Q: The target is the alkyl hydroperoxide reductase subunit C/thiol specific antioxidant domain-containing protein from Flammeovirga.

Target sequence: METFELRNYKGQVHRFQFENALIVFLPTVSSKLDKEHLHLLKKQMKVITKHVQNIFVIVHQNEEEISKVLKKKNFPFPILADSKARIAKQLQCYLLPIGIVQRSSFLYNINGALLFRKTFMSNIEEHFEFIYSPTE

Starting minibinder: SIELEADIALDRFLGAGSRLLNASRARLGDSPRGRRIRRLATRLMREALRAYRAKDPRGTIRRARRGRRRILRLIARVLS

This is the structural model for those sequences.
Amino acid sequence: METFELRNYKGQVHRFQFENALIVFLPTVSSKLDKEHLHLLKKQMKVITKHVQNIFVIVHQNEEEISKVLKKKNFPFPILADSKARIAKQLQCYLLPIGIVQRSSFLYNINGALLFRKTFMSNIEEHFEFIYSPTE
Amino acid sequence: SIELEADIALDRFLGAGSRLLNASRARLGDSPRGRRIRRLATRLMREALRAYRAKDPRGTIRRARRGRRRILRLIARVLS
Repeated sequence: METFELRNYKGQVHRFQFENALIVFLPTVSSKLDKEHLHLLKKQMKVITKHVQNIFVIVHQNEEEISKVLKKKNFPFPILADSKARIAKQLQCYLLPIGIVQRSSFLYNINGALLFRKTFMSNIEEHFEFIYSPTE
Repeated sequence: SIELEADIALDRFLGAGSRLLNASRARLGDSPRGRRIRRLATRLMREALRAYRAKDPRGTIRRARRGRRRILRLIARVLS
């Protein structure tokens, strides 16, 4: 299973795999919609962690761009810079002709199986549907 | 707020644009029609993004909503 390495906006290195985790892709952290998405992740963290151990937010901005917006704010999950969209490209949620990462959520179980995926949503609540609809 | 409306309108539009790009590749490949559709979708999305990056929420909403309607019609035709 491949291990990925990214830095958060404070320069700290984080290593992770696509297992036992919710992976969230954001195009930026700068819009009101992005900030609502981050707030909802924080608010729902205890419920999310009943499903998976880890939450990783991967942003199509560099460390400085993210830091400029988030500054001193602390989140109970890593917010990681991936300005080259390396991981989003691998998961096919990068909109190549215009160079933007699509807002997306991927839920992986302990064995690395993908249990939940949302990539085309205007309602951020739909990214959390796995809380109420276990795998069938 | 008008800014949040613009955020949402753009997000929905880019999602529809992505669907059209995928559908056109799958159904039309590198045909002249497939290439024209993808160029159109790309141009429309770039115009909406330009307005958004220029901090023009009303212009963003206008372009994203109009573009999304046009793209959804094209998706229906490509998949029919």

A: The structures and binding effects described here, however plausible, are predictions rather than measurements.

Q: Binder G15, in helix 1, only grazes target F120. Does binding rise after G15A?

A: No, predicted binding falls sharply. Alanine rests against F120, while binder I8 loses target L33. Even a methyl group may be enough to nudge the helix out of place.

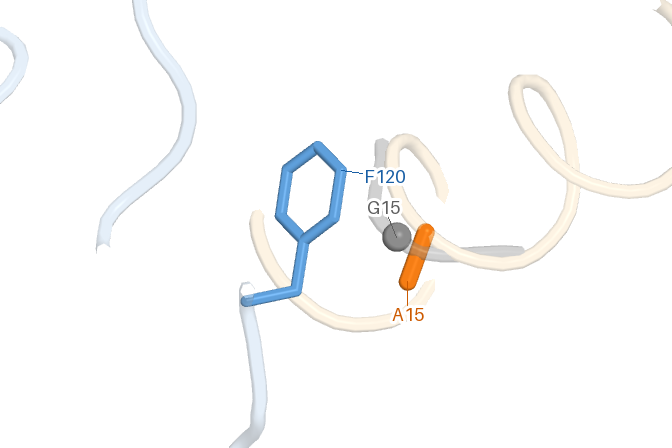
G15A beside target F120, with the old side chain gray, the new one orange and the target blue. Here and below, any dashes link polar atoms that lie close in one sampled model; some don't hold up in repeat predictions, and the text doesn't count them.

Q: Binder D11 touches target L33 and forms a salt bridge with target R103. Binder R25 has no steady contact, and Y52 brushes target S31. Is D11V/R25W/Y52N worth synthesizing for tighter binding?

A: No, it is predicted to bind far worse, with no reliable placement on the target. Losing the salt bridge may matter, but the three effects cannot be separated.

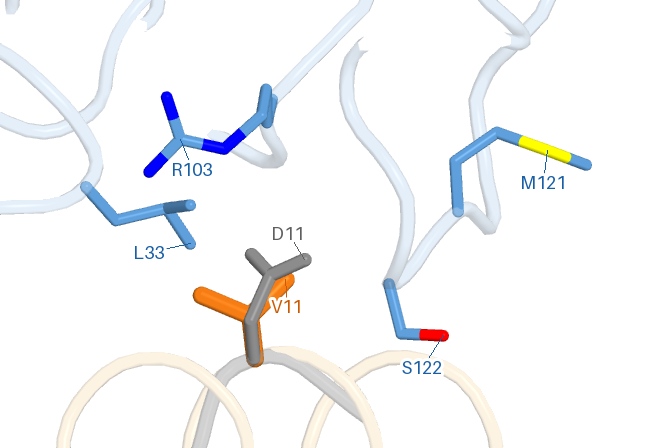
D11V overlaid on the parent's pose, with target L33, R103, M121 and S122.

Q: Binder D7 lies against target L33 and hydrogen-bonds to the backbone of target K32 and L33. What does D7W mean for engagement?

A: Much weaker engagement is expected, and no clear pose emerges. Bulky tryptophan probably cannot replace a small carboxylate that accepts backbone hydrogen bonds.

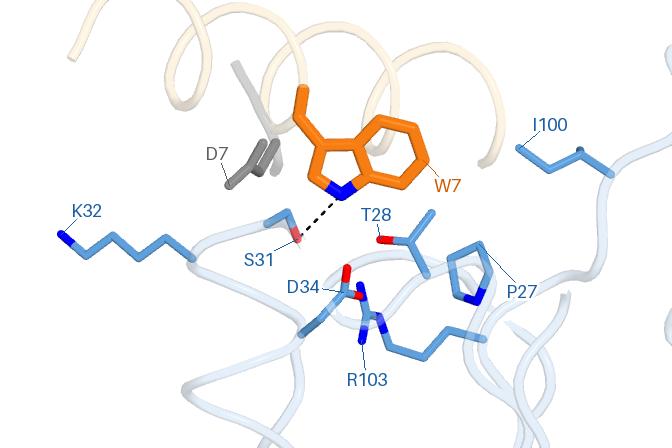
D7W with nearby target residues, including S31, K32 and R103.

Q: Binder S1 and G15 skim target K32 and F120, respectively, and binder M45 rests on target I98. Should S1D/G15V/M45L go into affinity maturation?

A: No, it severely undermines modelled binding and leaves the pose uncertain. Crowding at position 15 would fit the G15A result, though the other substitutions may contribute.

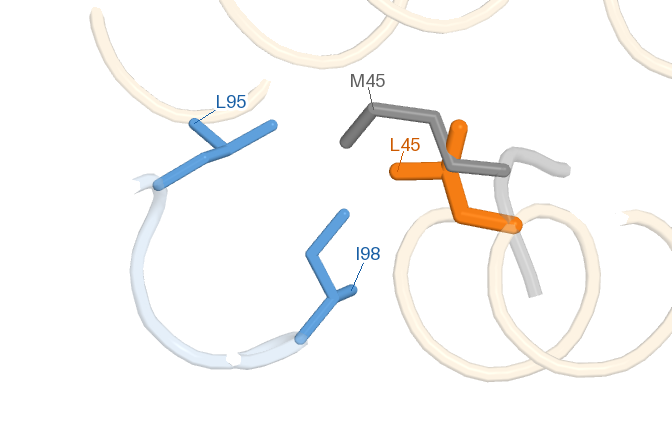
M45L beside target L95 and I98.

Q: In helix 1, E3 touches target K32, A16 has no stable partner, and S18 hydrogen-bonds to target Q102. E3K/A16P/S18R: good idea or bad?

A: Bad idea; predicted binding drops steeply, with no dependable pose. Proline may disrupt the helix, lysine may repel target K32, and arginine may be too large.

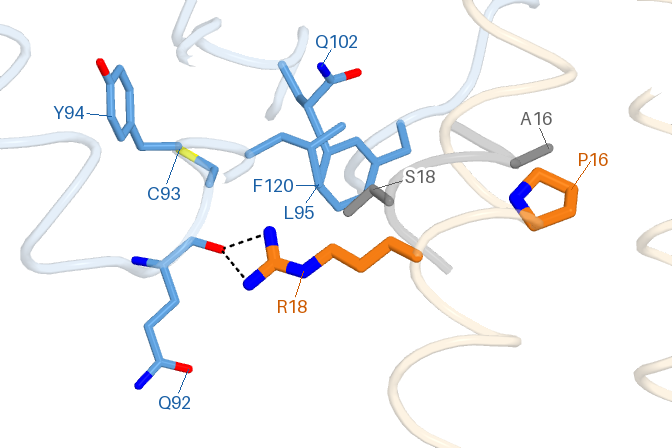
S18R and A16P near target residues including L95, Q102 and F120.

Q: Binder F13 and R19 lack steady target contacts, while S18 bonds to target Q102. Does binding rise after F13V/S18D/R19Q?

A: Yes, predicted binding rises, and this design becomes the parent. D18 keeps the hydrogen bond and adds contact with target L95, while V13 and Q19 remain unengaged. Binder I8 now touches target S122, and binder R12 hydrogen-bonds to it. These additions may explain the gain, but no single substitution can be credited.

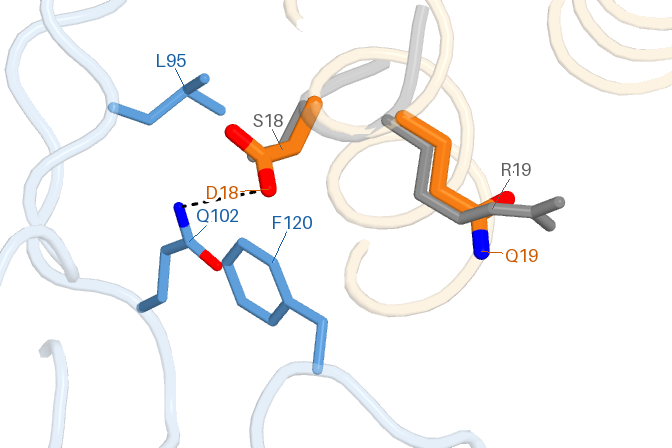
S18D and R19Q with target L95, Q102 and F120.

Q: Binder D11 still touches target L33 and pairs with target R103. Is D11E worth synthesizing?

A: Yes, tighter binding is predicted, making this the new parent. E11 keeps both interactions and also nestles against target R103 and M121. The extra methylene probably improves reach while preserving charge. Binder R12 shifts its hydrogen bond to the backbone of target S122, while binder L4 and I8 lose target E36 and S122, respectively.

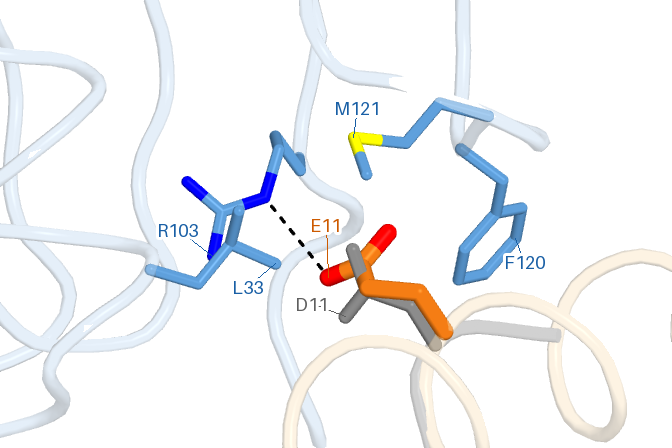
D11E among target L33, R103, F120 and M121.

Q: Binder R12 leans on target S122 and bonds to its backbone. What follows from R12L?

A: Computed engagement is about the same, so the parent stays. Leucine only brushes target M121 and S122, suggesting that the arginine's hydrogen bond contributes little.

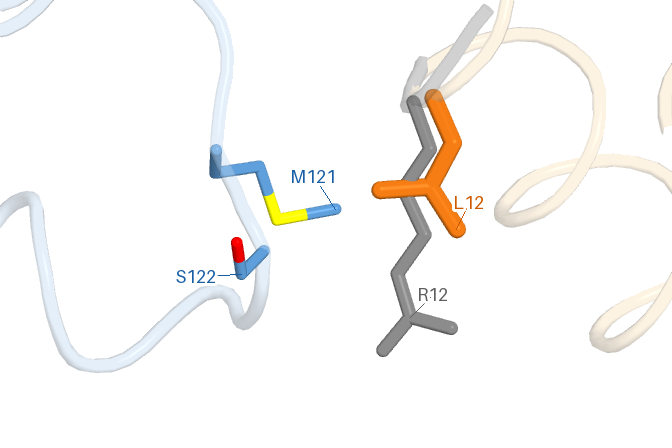
R12L beside target M121 and S122.

Q: Binder L4 contacts target K32 and L33, R12 bonds to target S122, and G15 grazes target F120. Should L4H/R12F/G15A go into maturation?

A: No, it lowers predicted binding. H4 keeps leucine's contacts and adds a hydrogen bond to target E36, F12 rests on S122, and A15 meets F120. However, binder E3 loses its salt bridge to target K32, and binder I8 loses target L33. That last loss echoes G15A alone, making alanine a plausible but unproven cause.

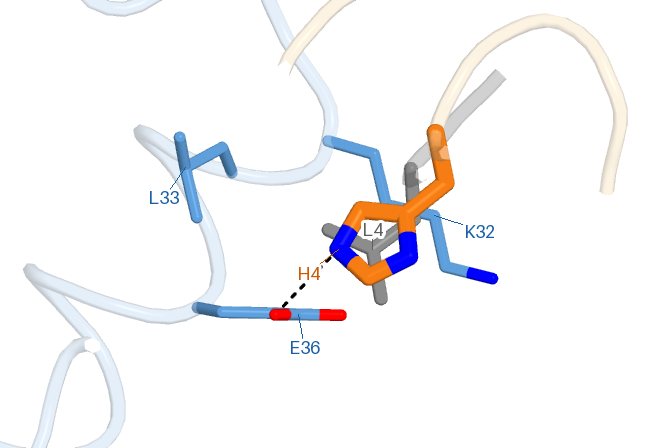
L4H with target K32, L33 and E36.

Q: Binder E11 lies against target L33, R103 and M121 and forms the salt bridge with R103. Is E11Q a good idea?

A: No, modelled binding drops. Glutamine hydrogen-bonds to target R103 and touches target F120, but the salt bridge disappears, as does binder R12's bond to the target backbone. Since the side chains are similar in size, charge probably makes the difference.

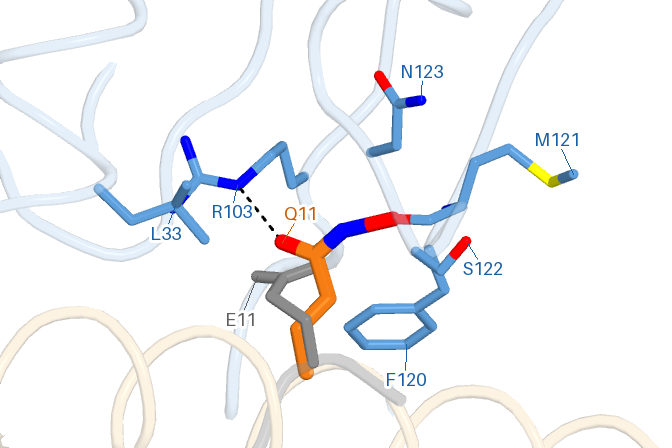
E11Q amid target residues including L33, R103, F120 and M121.

Q: Binder T42, in helix 2, sits against target P97. Does binding rise after T42K?

A: No, predicted binding stays flat, and the parent is kept. Lysine still touches P97; binder R46 gains target I98 while binder L14 loses target L95. Lysine's hydrocarbon stem may simply stand in for threonine.

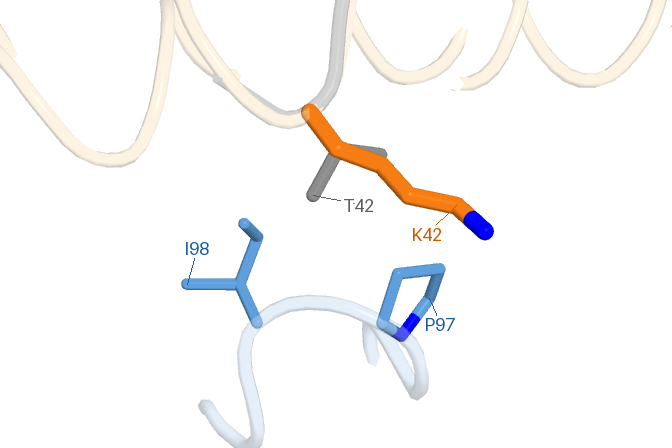
T42K beside target P97 and I98.

Q: Binder E11 pairs with target R103, L14 contacts target L95, I100 and F120, and L49 skims target I98. Is E11S/L14F/L49M worth making?

A: No, it is expected to bind far worse. S11 barely reaches target F120 and M121, and binder R12 loses its bond to the target backbone. F14 keeps leucine's partners and adds target I98, while M49 grazes target I98 and I100. The missing salt bridge is a likely cause, though the other changes may share the blame.

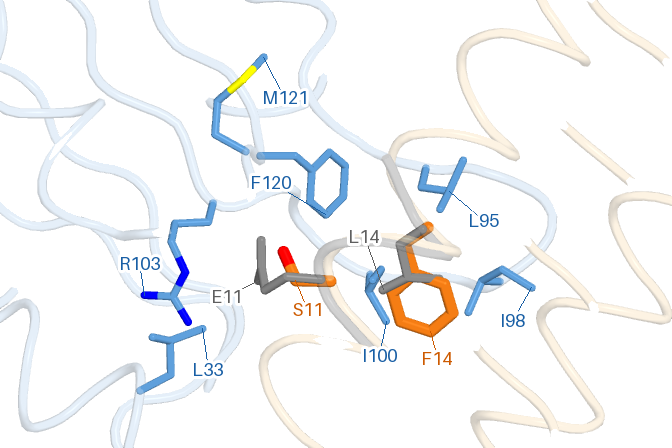
L14F and E11S with target residues including L95, I98, R103 and F120.

Q: Binder Y52, in helix 2, makes only glancing contact with target S31. How does Y52H affect engagement?

A: Essentially no change is predicted, so the parent stands. Histidine finds no steady partner, which suggests a peripheral position.

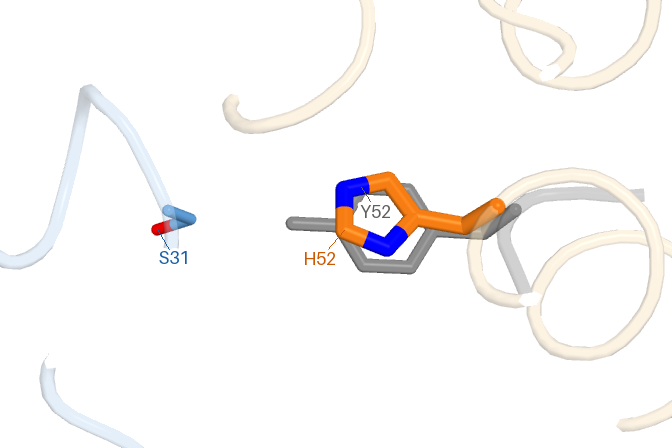
Y52H with target S31.

Q: Should R12T, replacing the binder arginine that bonds to target S122, go into maturation?

A: It is optional; computed binding seems unaffected, and the parent keeps arginine. Like leucine, threonine just skims target M121 and S122, again implying a dispensable hydrogen bond.

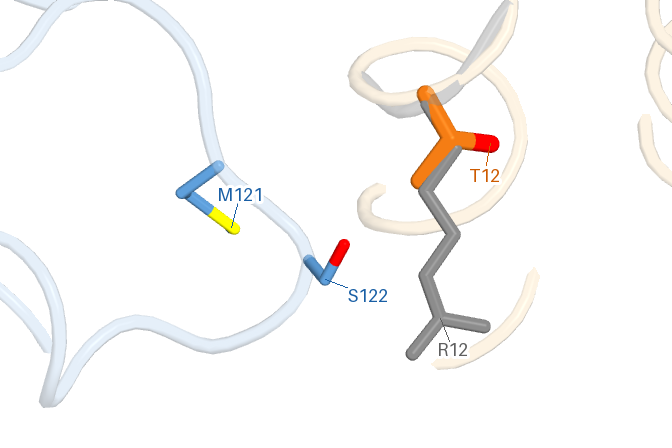
R12T near target M121 and S122.

Q: Binder D7 holds the backbone of target K32 and L33. D7N: good idea or bad?

A: Bad idea; predicted binding falls sharply. Asparagine still touches L33 but trades both backbone bonds for one to target S31. Binder E3 and L4 lose target K32, although binder R46 gains target I98. Aspartate's two charged oxygens probably suit backbone NH groups at the start of a target helix better than a neutral amide does.

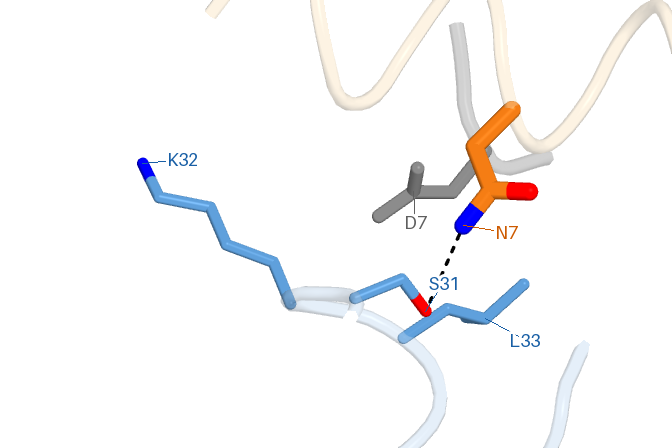
D7N with target S31, K32 and L33.

Q: Binder I8 touches target L33, E11 pairs with target R103, and D18 now rests on target L95 and F120. Does binding rise after I8A/E11D/D18E?

A: No, modelled binding is far weaker. A8 only brushes target S122. D11 touches target M121 and bonds to the S122 backbone, but lacks the salt bridge. E18 keeps its neighbours and bonds to target Q102. Binder R12 loses its bond to S122 and binder L14 loses L95, while binder R46 gains target I98. A looser hold on target L33 and R103 may outweigh the gains.

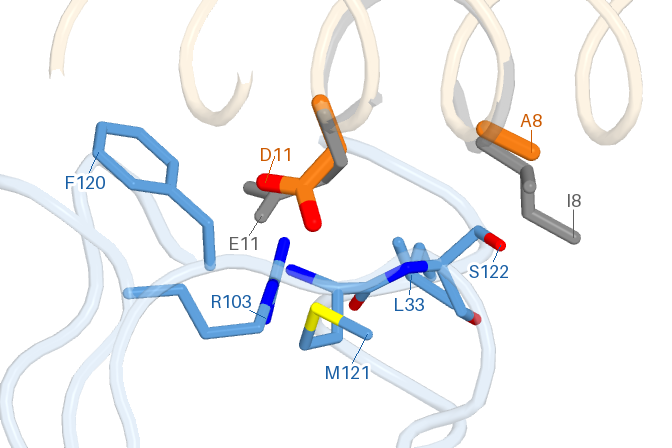
E11D and I8A with target L33, R103, F120, M121 and S122.

Q: Which design is best overall?

A: The one carrying D11E/F13V/S18D/R19Q. It has a confidently modelled interface and is predicted to bind far better than the start.

Final sequence: SIELEADIALERVLGAGDQLLNASRARLGDSPRGRRIRRLATRLMREALRAYRAKDPRGTIRRARRGRRRILRLIARVLS

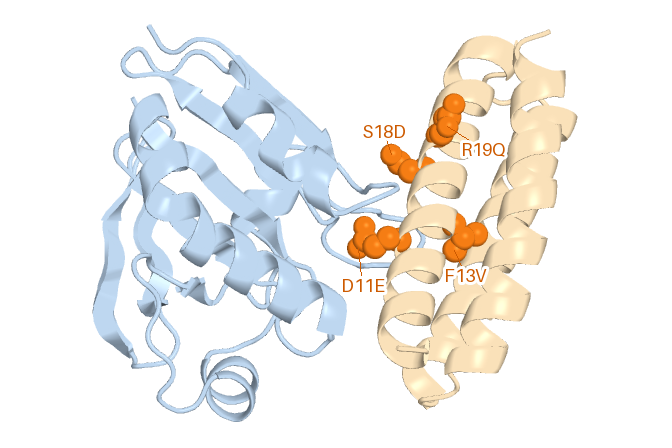
The final complex, with the target pale blue, the binder pale orange and the side chains changed from the start as orange spheres.

Q: What does this target want from a binder?

A: The predictions favor two acidic anchors on helix 1: aspartate at 7 for the backbone of target K32 and L33, and glutamate at 11 for target R103. Binder E3 adds a salt bridge to target K32.

Nonpolar contacts surround these anchors, though their individual value is untested. Binder L4 and I8 cover target L33, binder L14 meets target L95, I100 and F120, and binder L21 and M45 meet target P97 and I98. Aspartate at binder position 18 is favored in combination with V13 and Q19, while positions 12, 42 and 52 tolerate the single substitutions tried.

The predictions argue against replacing D7, neutralizing or shortening E11, or enlarging G15, where leaving room for target F120 appears to matter.